The surface this antibody Fv covers on Mu-like prophage protein gp36 is mostly helical, with charged side chains lying among leucines and tyrosines and a short loop contributing an arginine.

Target sequence: MPYAVESDITDLYGPQLLIKIADYDRDGIPDPEVVQKGLRSADEIINAYLSALYTLPLPSTPGVVREAAVDIAVYKIALLRAGRTDEMRLRYEDALKLLEKISTGKVGLGLTPGEGGAGTPGAIDTGPSKAGRSIRTVRS

Starting design: VH: QVQLVQSGAEVKKPGSSVKVSCKASGYTFTGGDTHWVRQAPGQGLEWIGVIDPDFDLTAYNQKFKGRATITADKSTSTAYMELSSLRSEDTAVYYCARMAFSYSSGGLIVDVWGQGTLVTVSS VL: QIQLTQSPSSLSASVGDRVTITCSASSSVNSIYWYQQKPGKAPKAWIYKTSNLASGVPSRFSGSGSGTDYTLTISSLQPEDFATYYCQQFYSYPYTFGGGTKVEIK

The predicted pose of the binder on its target:
Amino acid sequence: MPYAVESDITDLYGPQLLIKIADYDRDGIPDPEVVQKGLRSADEIINAYLSALYTLPLPSTPGVVREAAVDIAVYKIALLRAGRTDEMRLRYEDALKLLEKISTGKVGLGLTPGEGGAGTPGAIDTGPSKAGRSIRTVRS
Amino acid sequence: QVQLVQSGAEVKKPGSSVKVSCKASGYTFTGGDTHWVRQAPGQGLEWIGVIDPDFDLTAYNQKFKGRATITADKSTSTAYMELSSLRSEDTAVYYCARMAFSYSSGGLIVDVWGQGTLVTVSS
Amino acid sequence: QIQLTQSPSSLSASVGDRVTITCSASSSVNSIYWYQQKPGKAPKAWIYKTSNLASGVPSRFSGSGSGTDYTLTISSLQPEDFATYYCQQFYSYPYTFGGGTKVEIK
């Protein structure tokens, strides 16, 4: 399950930036396969960090994790076309710092560690991170 | 810790090709880009190109486009740089280097260099 | 492409001297990275993002600059500081290096 989708990128960076970095074939449109490859690369990185404390997949995607996925994907996609700007680099670095803190327990996600992966949909805390707002998935 | 171990020195004739390997050990989930840099005897450093193995994309110094090919094999954690149509001026030490996030530095840094591979092109 | 010009290309200095090395870019870059290299060895990261010391680099080293003009300074040169120093930019491809500055014993 992806942590972010293409519209999450355009919401944070704007559609013109996405065209600039993801139009590898120069037809004026972001290449969907490039965008999806960037998002999958971000998912792999995030899963590597989160698996230290959580059973994956998560029951829901916290907003900070979704934002990290966007920042990682943008950084990865931008390698060839527009080059990686300082802003992209800073956001990538901050995403990795956050994920490391999550992986060591210094930052919580508002989820119960070890509660993922049951395949039960729908128990989602969609708000900003707040202790005590987690919705626990009943395990079978 | 991450180490980059390169293949051994090579002696090549003009017009041939060379393929240098760069094996990472101690690989971490933070990953990184692999850069290739060369240094001719008594000369400075010259950037050849980069590969992001997660995205399987490369960028090259235009000076080497058409002659340099950078690849990676994620299953063996090994990057490769092949240089074709060798000339005497390609005699150099070829380095691989990793650019990755360093938690101790708080940023992206070229933190690990291979030991270098001497390629000598002579007739 | 962005050319980086280091100055001087070489210098001779004594232990205890203050040494300043410059790196000038042909067009504006956002930051400069510095490497130390000793004969027969791979380069080592020395300063990243203009002014941040890499792990293990002594505090006598500093970096500064913006735009096109960047410097590496050694406040009091030590015997282990005799090496060649390179700057590099990551602003645009190709990621060019400066020509190097060799710091030698006087």

All structures and binding effects here are computed predictions rather than laboratory measurements. Residues are numbered sequentially along each chain, not by an antibody scheme. Each variant is built on and compared with the working design, the best so far.

## Variant 1: heavy-chain Asp52Trp

Heavy-chain Asp52, in CDR-H2, forms salt bridges with target Lys76 and Arg84. Once tryptophan replaces it, binding is expected to decrease sharply. No reliable binding pose emerges, probably because a bulky, neutral ring cannot replace a carboxylate between positive charges. The starting design stays.

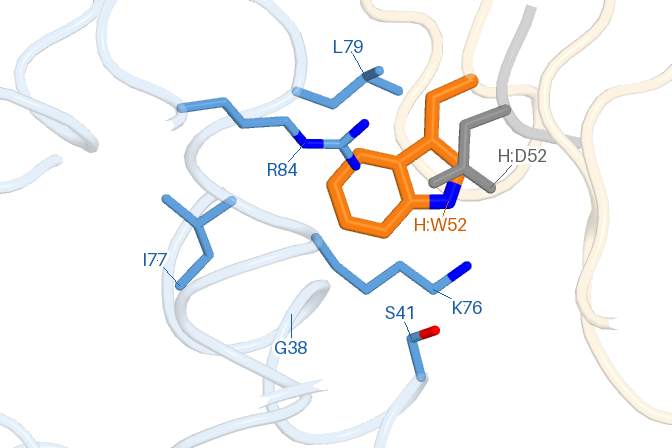
Heavy-chain Asp52Trp, with the old side chain gray, the new one orange, and target residues, including Lys76 and Arg84, blue. Only one of the repeated predictions is pictured each time, with dashes for its possible hydrogen bonds; the description keeps to bonds found in a majority of the models.

## Variant 2: light-chain Phe90Gln and Tyr93Ser

In CDR-L3, Phe90 grazes target Arg89, while Tyr93 rests against target Leu79 and hydrogen-bonds to its backbone. The predicted effect of these substitutions on affinity is beneficial, and both are carried forward.

Gln90 hydrogen-bonds to Arg89 and lies against it, whereas Ser93 makes no lasting contact. The pose shifts, bringing heavy-chain Ala59 against target Leu79 and light-chain Tyr91 against target Asp86, and heavy-chain Leu108 gains a backbone hydrogen bond to Arg89. An amide suits arginine's hydrogen-bond donors, which may explain the gain, but neither substitution is tested alone here.

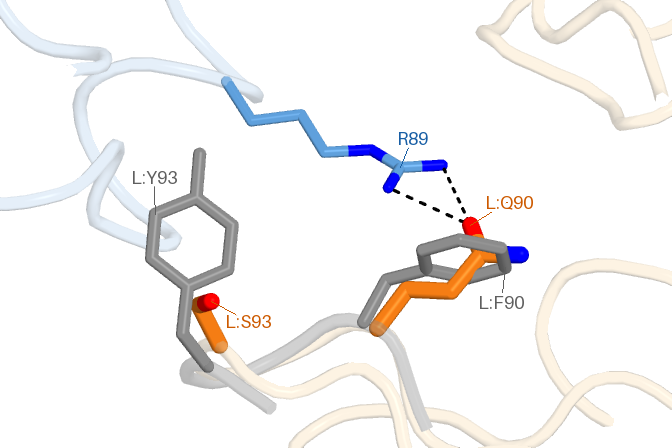
Light-chain Phe90Gln and Tyr93Ser with target Arg89, the old binder superimposed on the new pose.

## Variant 3: heavy-chain Asp52Glu and Gly107Arg

Asp52 pairs with target Lys76 and Arg84, and Gly107, in CDR-H3, brushes target Glu93. Introduced together, the substitutions are a major predicted setback, and the Fv has no dependable placement. Glutamate keeps the charge but may reach too far, or arginine may not fit where glycine sits.

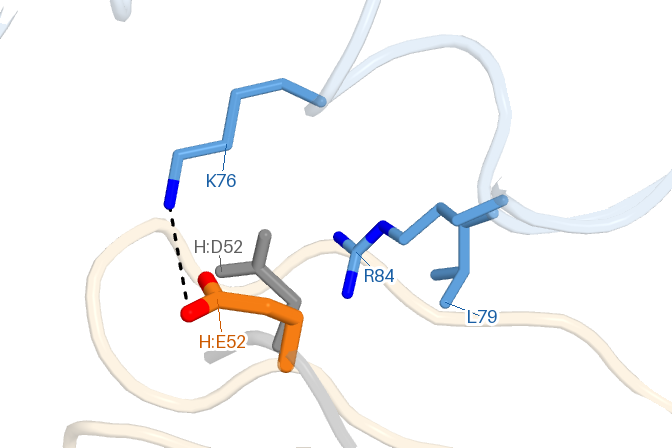
Heavy-chain Asp52Glu near target Lys76, Leu79 and Arg84.

## Variant 4: heavy-chain Leu108Glu

Leu108 of CDR-H3 nestles against target Arg89, Tyr92 and Glu93, with backbone hydrogen bonds to Arg89 and Glu93. With glutamate here, binding is expected to fall far below that of the working design. No convincing complex forms, plausibly because a negative charge replaces nonpolar packing right beside Glu93.

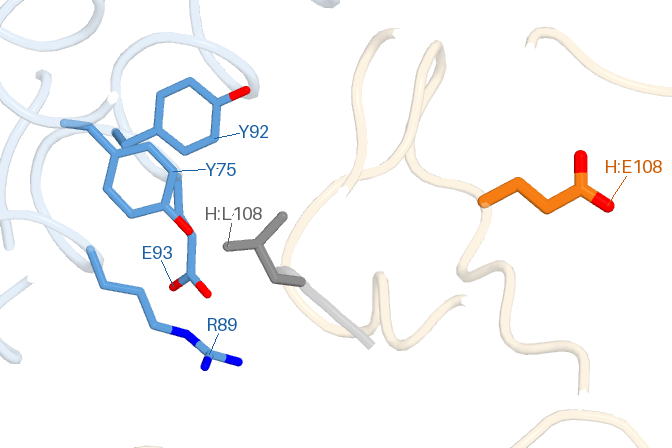
Heavy-chain Leu108Glu, overlaid on the earlier pose, with target Tyr75, Arg89, Tyr92 and Glu93.

## Variant 5: heavy-chain Met99Pro and light-chain Gln90Ile

Met99, in CDR-H3, only skims target Tyr75 and Arg89, while Gln90 hydrogen-bonds to that arginine. The computed effect on affinity is strongly detrimental, and the pose is unresolved. Isoleucine's side chain cannot hydrogen-bond, and proline may distort CDR-H3; either could be responsible.

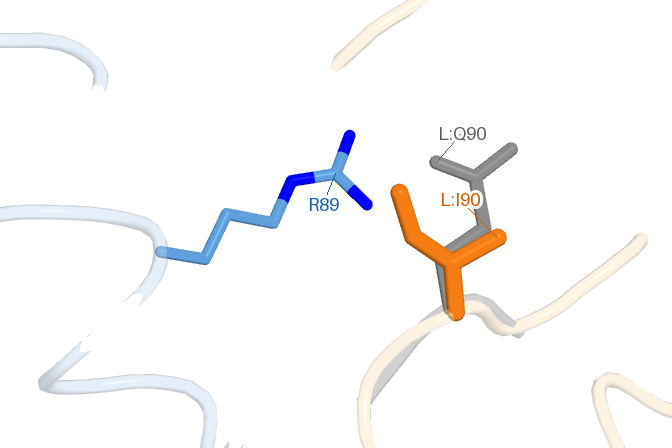
Light-chain Gln90Ile, overlaid on the earlier pose, beside target Arg89.

## Variant 6: heavy-chain Tyr103Lys and light-chain Tyr91Ser

Tyr103 of CDR-H3 lies against target Glu100, and Tyr91 of CDR-L3 against target Asp86. In this binder, the pair is a predicted improvement and joins the working design.

Lys103 still touches Glu100, and Ser91 hydrogen-bonds to Asp86. As the pose shifts, heavy-chain Asp52 and Leu57 settle against target Lys76 and Leu80, respectively. Heavy-chain Phe101 leaves target Glu93, and light-chain Asn30 loses its hydrogen bond to Asp86. A positive side chain and a small hydroxyl-bearing one plausibly suit these acidic neighbors, although Lys103 forms no salt bridge and the credit cannot be divided.

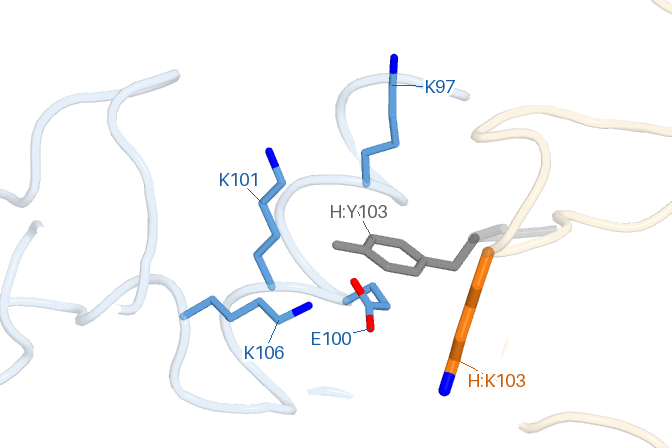
Heavy-chain Tyr103Lys near target Lys97, Glu100 and Lys101.

## Variant 7: heavy-chain Phe101Leu

Phe101, in CDR-H3, presses against target Leu96 and Lys97. Once leucine takes its place, binding is expected to drop steeply. Leucine keeps those neighbors and also reaches target Glu93, so the contacts do not explain the loss. Perhaps a broad, flat ring fits this surface better than a branched chain.

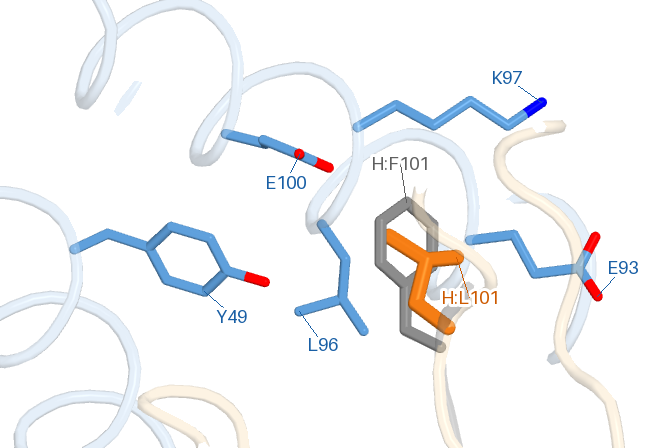
Heavy-chain Phe101Leu with target Glu93, Leu96 and Lys97.

## Variant 8: light-chain Gln90Tyr

Gln90 lies along target Arg89 and hydrogen-bonds to it. The modelled effect of tyrosine on affinity is severely detrimental. The ring touches Arg89 without a hydrogen bond, and heavy-chain Leu108 loses its backbone bond to the same residue. Heavy-chain Asp52 gains a salt bridge to target Arg84 and heavy-chain Phe101 regains target Glu93, but the bonds around Arg89 appear to matter more.

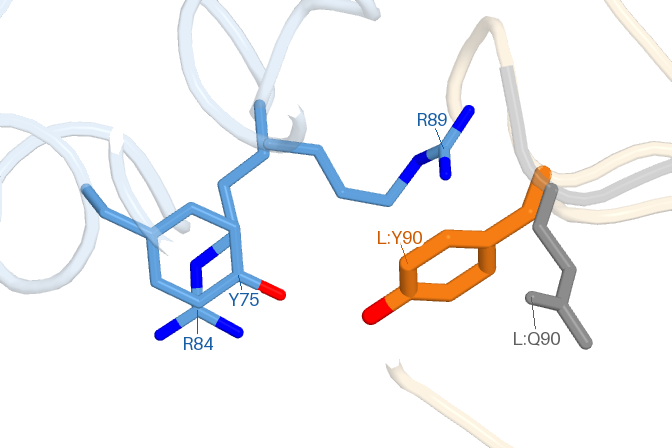
Light-chain Gln90Tyr with target Tyr75, Arg84 and Arg89.

## Variant 9: heavy-chain Phe55Asp and Phe101Thr

Phe55 of CDR-H2 covers target Lys37, Gly38, Ser41, Lys76 and Ile77, with a backbone hydrogen bond to Lys37. Phe101 covers target Leu96 and Lys97. Together, the substitutions are a large setback for predicted binding, leaving no trustworthy pose. Small polar side chains probably cannot replace the rings' packing, even with lysines near the new aspartate.

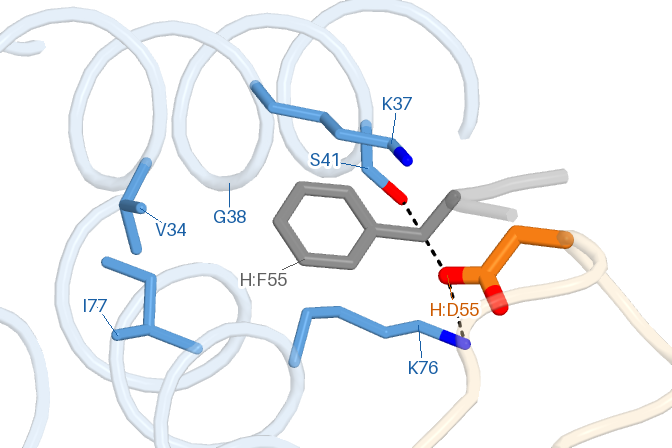
Heavy-chain Phe55Asp among target Lys37, Gly38, Ser41, Lys76 and Ile77.

## Variant 10: heavy-chain Phe101Asp

This substitution exchanges the ring resting on target Leu96 and Lys97 for a short acid. Binding is expected to decrease greatly relative to the working design, and the Fv finds no clear position. Any attraction to Lys97 is probably outweighed by lost nonpolar contact.

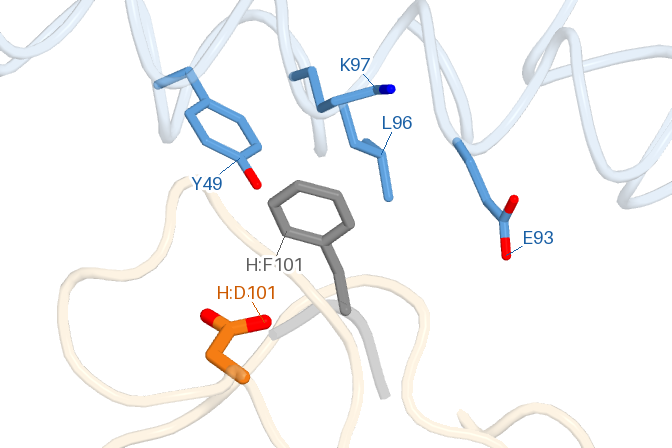
Heavy-chain Phe101Asp, overlaid on the earlier pose, with target Glu93, Leu96 and Lys97.

## Variant 11: light-chain Ser93Tyr

Ser93 now touches target Ala82, and this substitution restores the starting residue. Its predicted effect on affinity is beneficial, so it is kept. Tyr93 spans target Leu79, Ala82 and Arg84 and hydrogen-bonds to Arg84, its longer reach likely explaining the gain. The serine in variant 2 may have been a passenger, though the pose has since moved. Substitutions accepted in pairs are worth retesting singly.

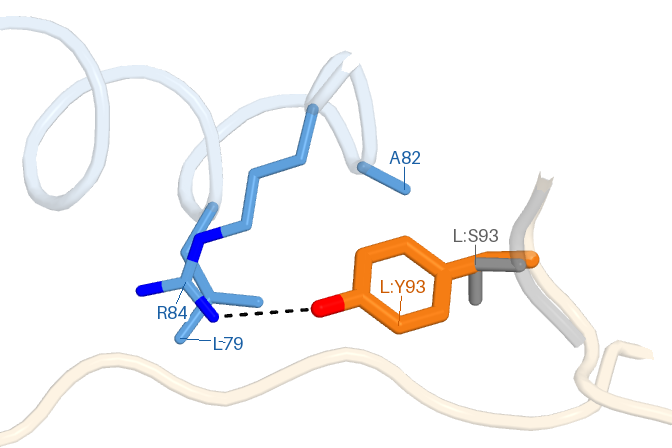
Light-chain Ser93Tyr with target Leu79, Ala82 and Arg84.

## Variant 12: heavy-chain Thr58Ser

Thr58, in CDR-H2, makes only glancing contact with target Leu79. Introduced here, serine is a neutral change for predicted binding and is not adopted. Its contact is equally faint, suggesting that threonine's methyl group contributes little.

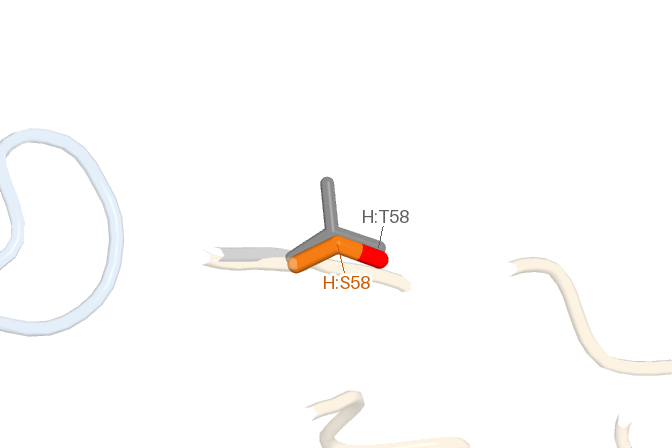
Heavy-chain Thr58Ser, with no target residue close enough to draw.

## Variant 13: heavy-chain Phe101Leu and light-chain Tyr95Arg

Phe101 sits on target Leu96 and Lys97, while Tyr95 of CDR-L3 just reaches target Arg89. With both replaced, binding is expected to weaken greatly.

Leu101 retains only Leu96, and Arg95 puts a positive charge near Arg89. Light-chain Tyr93 loses target Ala82 and its hydrogen bond to target Arg84, and heavy-chain Leu108 loses target Tyr75. New heavy-chain contacts with target Tyr24 and Lys97 do not compensate. Repulsion may contribute, but Phe101Leu is already costly alone.

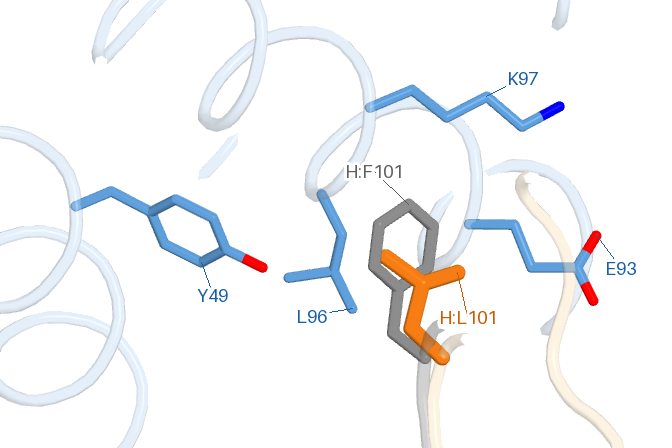
Heavy-chain Phe101Leu near target Tyr49, Glu93, Leu96 and Lys97.

## Variant 14: heavy-chain Met99Pro and Phe101Val

Met99 grazes target Arg89, and Phe101 meets target Leu96 and Lys97. The computed effect on affinity is heavily detrimental, with no credible pose. Valine is probably too small to stand in for the ring, and proline may reshape the loop, but their effects cannot be separated.

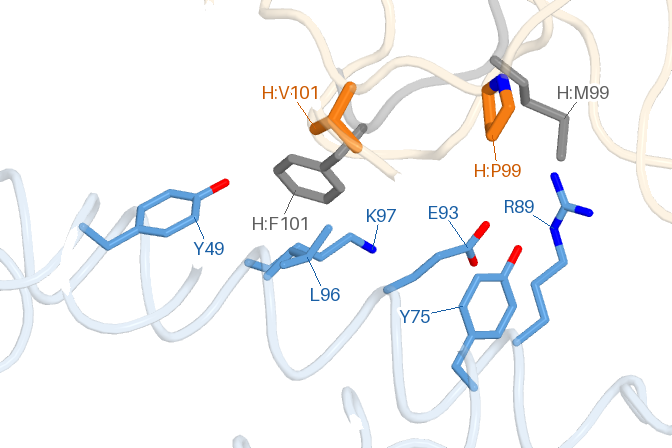
Heavy-chain Met99Pro and Phe101Val with target Tyr75, Arg89, Leu96 and Lys97.

## Variant 15: light-chain Ser91Glu and Tyr93Lys

Ser91 hydrogen-bonds to target Asp86, while Tyr93 lies across target Leu79, Ala82 and Arg84, bonding to the last. In this binder, the pair is a large predicted setback. Glu91 brings like charge close to Asp86, and Lys93 trades the ring's contacts for hydrogen bonds to the backbone of target Leu79 and Leu80. Heavy-chain Val50 also reaches Leu79, but repulsion and lost packing probably outweigh these additions.

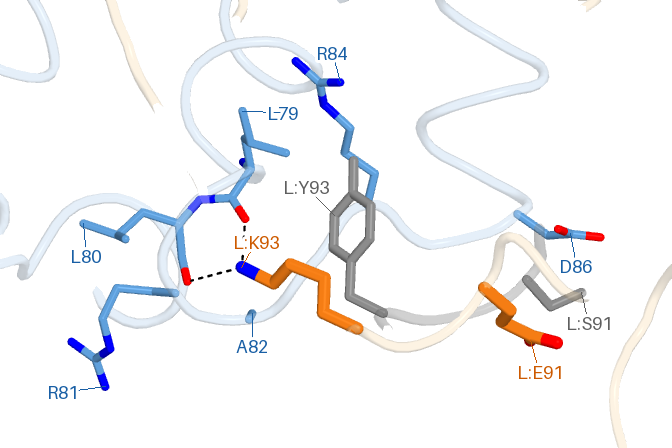
Light-chain Ser91Glu and Tyr93Lys with target Leu79, Leu80, Ala82, Arg84 and Asp86.

## The resulting design and the target's preferences

Variant 11 is the best overall, with predicted binding far better than the starting design's and a confidently modelled interface. It carries heavy-chain Tyr103Lys and light-chain Phe90Gln and Tyr91Ser, with light-chain Tyr93 restored.

Final design: VH: QVQLVQSGAEVKKPGSSVKVSCKASGYTFTGGDTHWVRQAPGQGLEWIGVIDPDFDLTAYNQKFKGRATITADKSTSTAYMELSSLRSEDTAVYYCARMAFSKSSGGLIVDVWGQGTLVTVSS VL: QIQLTQSPSSLSASVGDRVTITCSASSSVNSIYWYQQKPGKAPKAWIYKTSNLASGVPSRFSGSGSGTDYTLTISSLQPEDFATYYCQQQSSYPYTFGGGTKVEIK

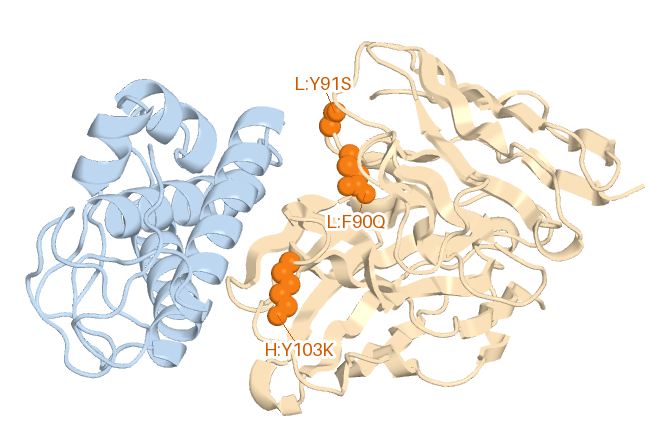
The final complex, with the target pale blue, the binder pale orange, and side chains that differ from the start as orange spheres.

On the heavy chain, the predictions favor nonpolar anchors: Phe101 on target Leu96 and Lys97, Leu108 against target Tyr75, Arg89, Tyr92 and Glu93, and probably Phe55 by target Lys37 and Ile77. They also favor a short acid at heavy-chain position 52, facing target Lys76. Salt bridges from heavy-chain Asp33 to target Arg84 and from light-chain Lys49 to target Glu93 appear in both the starting and final designs but are untested.

On the light chain, the predictions favor hydrogen-bonding side chains: Gln90 for target Arg89 and the aromatic Tyr93 for target Arg84. Light-chain Ser91 at target Asp86 and heavy-chain Lys103 at target Glu100 are supported as a pair.

The predictions disfavor losing the ring at heavy-chain position 101, an acid at 108, a bulky neutral residue at 52, and giving up the light-chain Gln90 hydrogen bond. Proline at heavy-chain position 99 and like charges beside target Asp86 or Arg89 also look best avoided, though that evidence comes only from paired substitutions.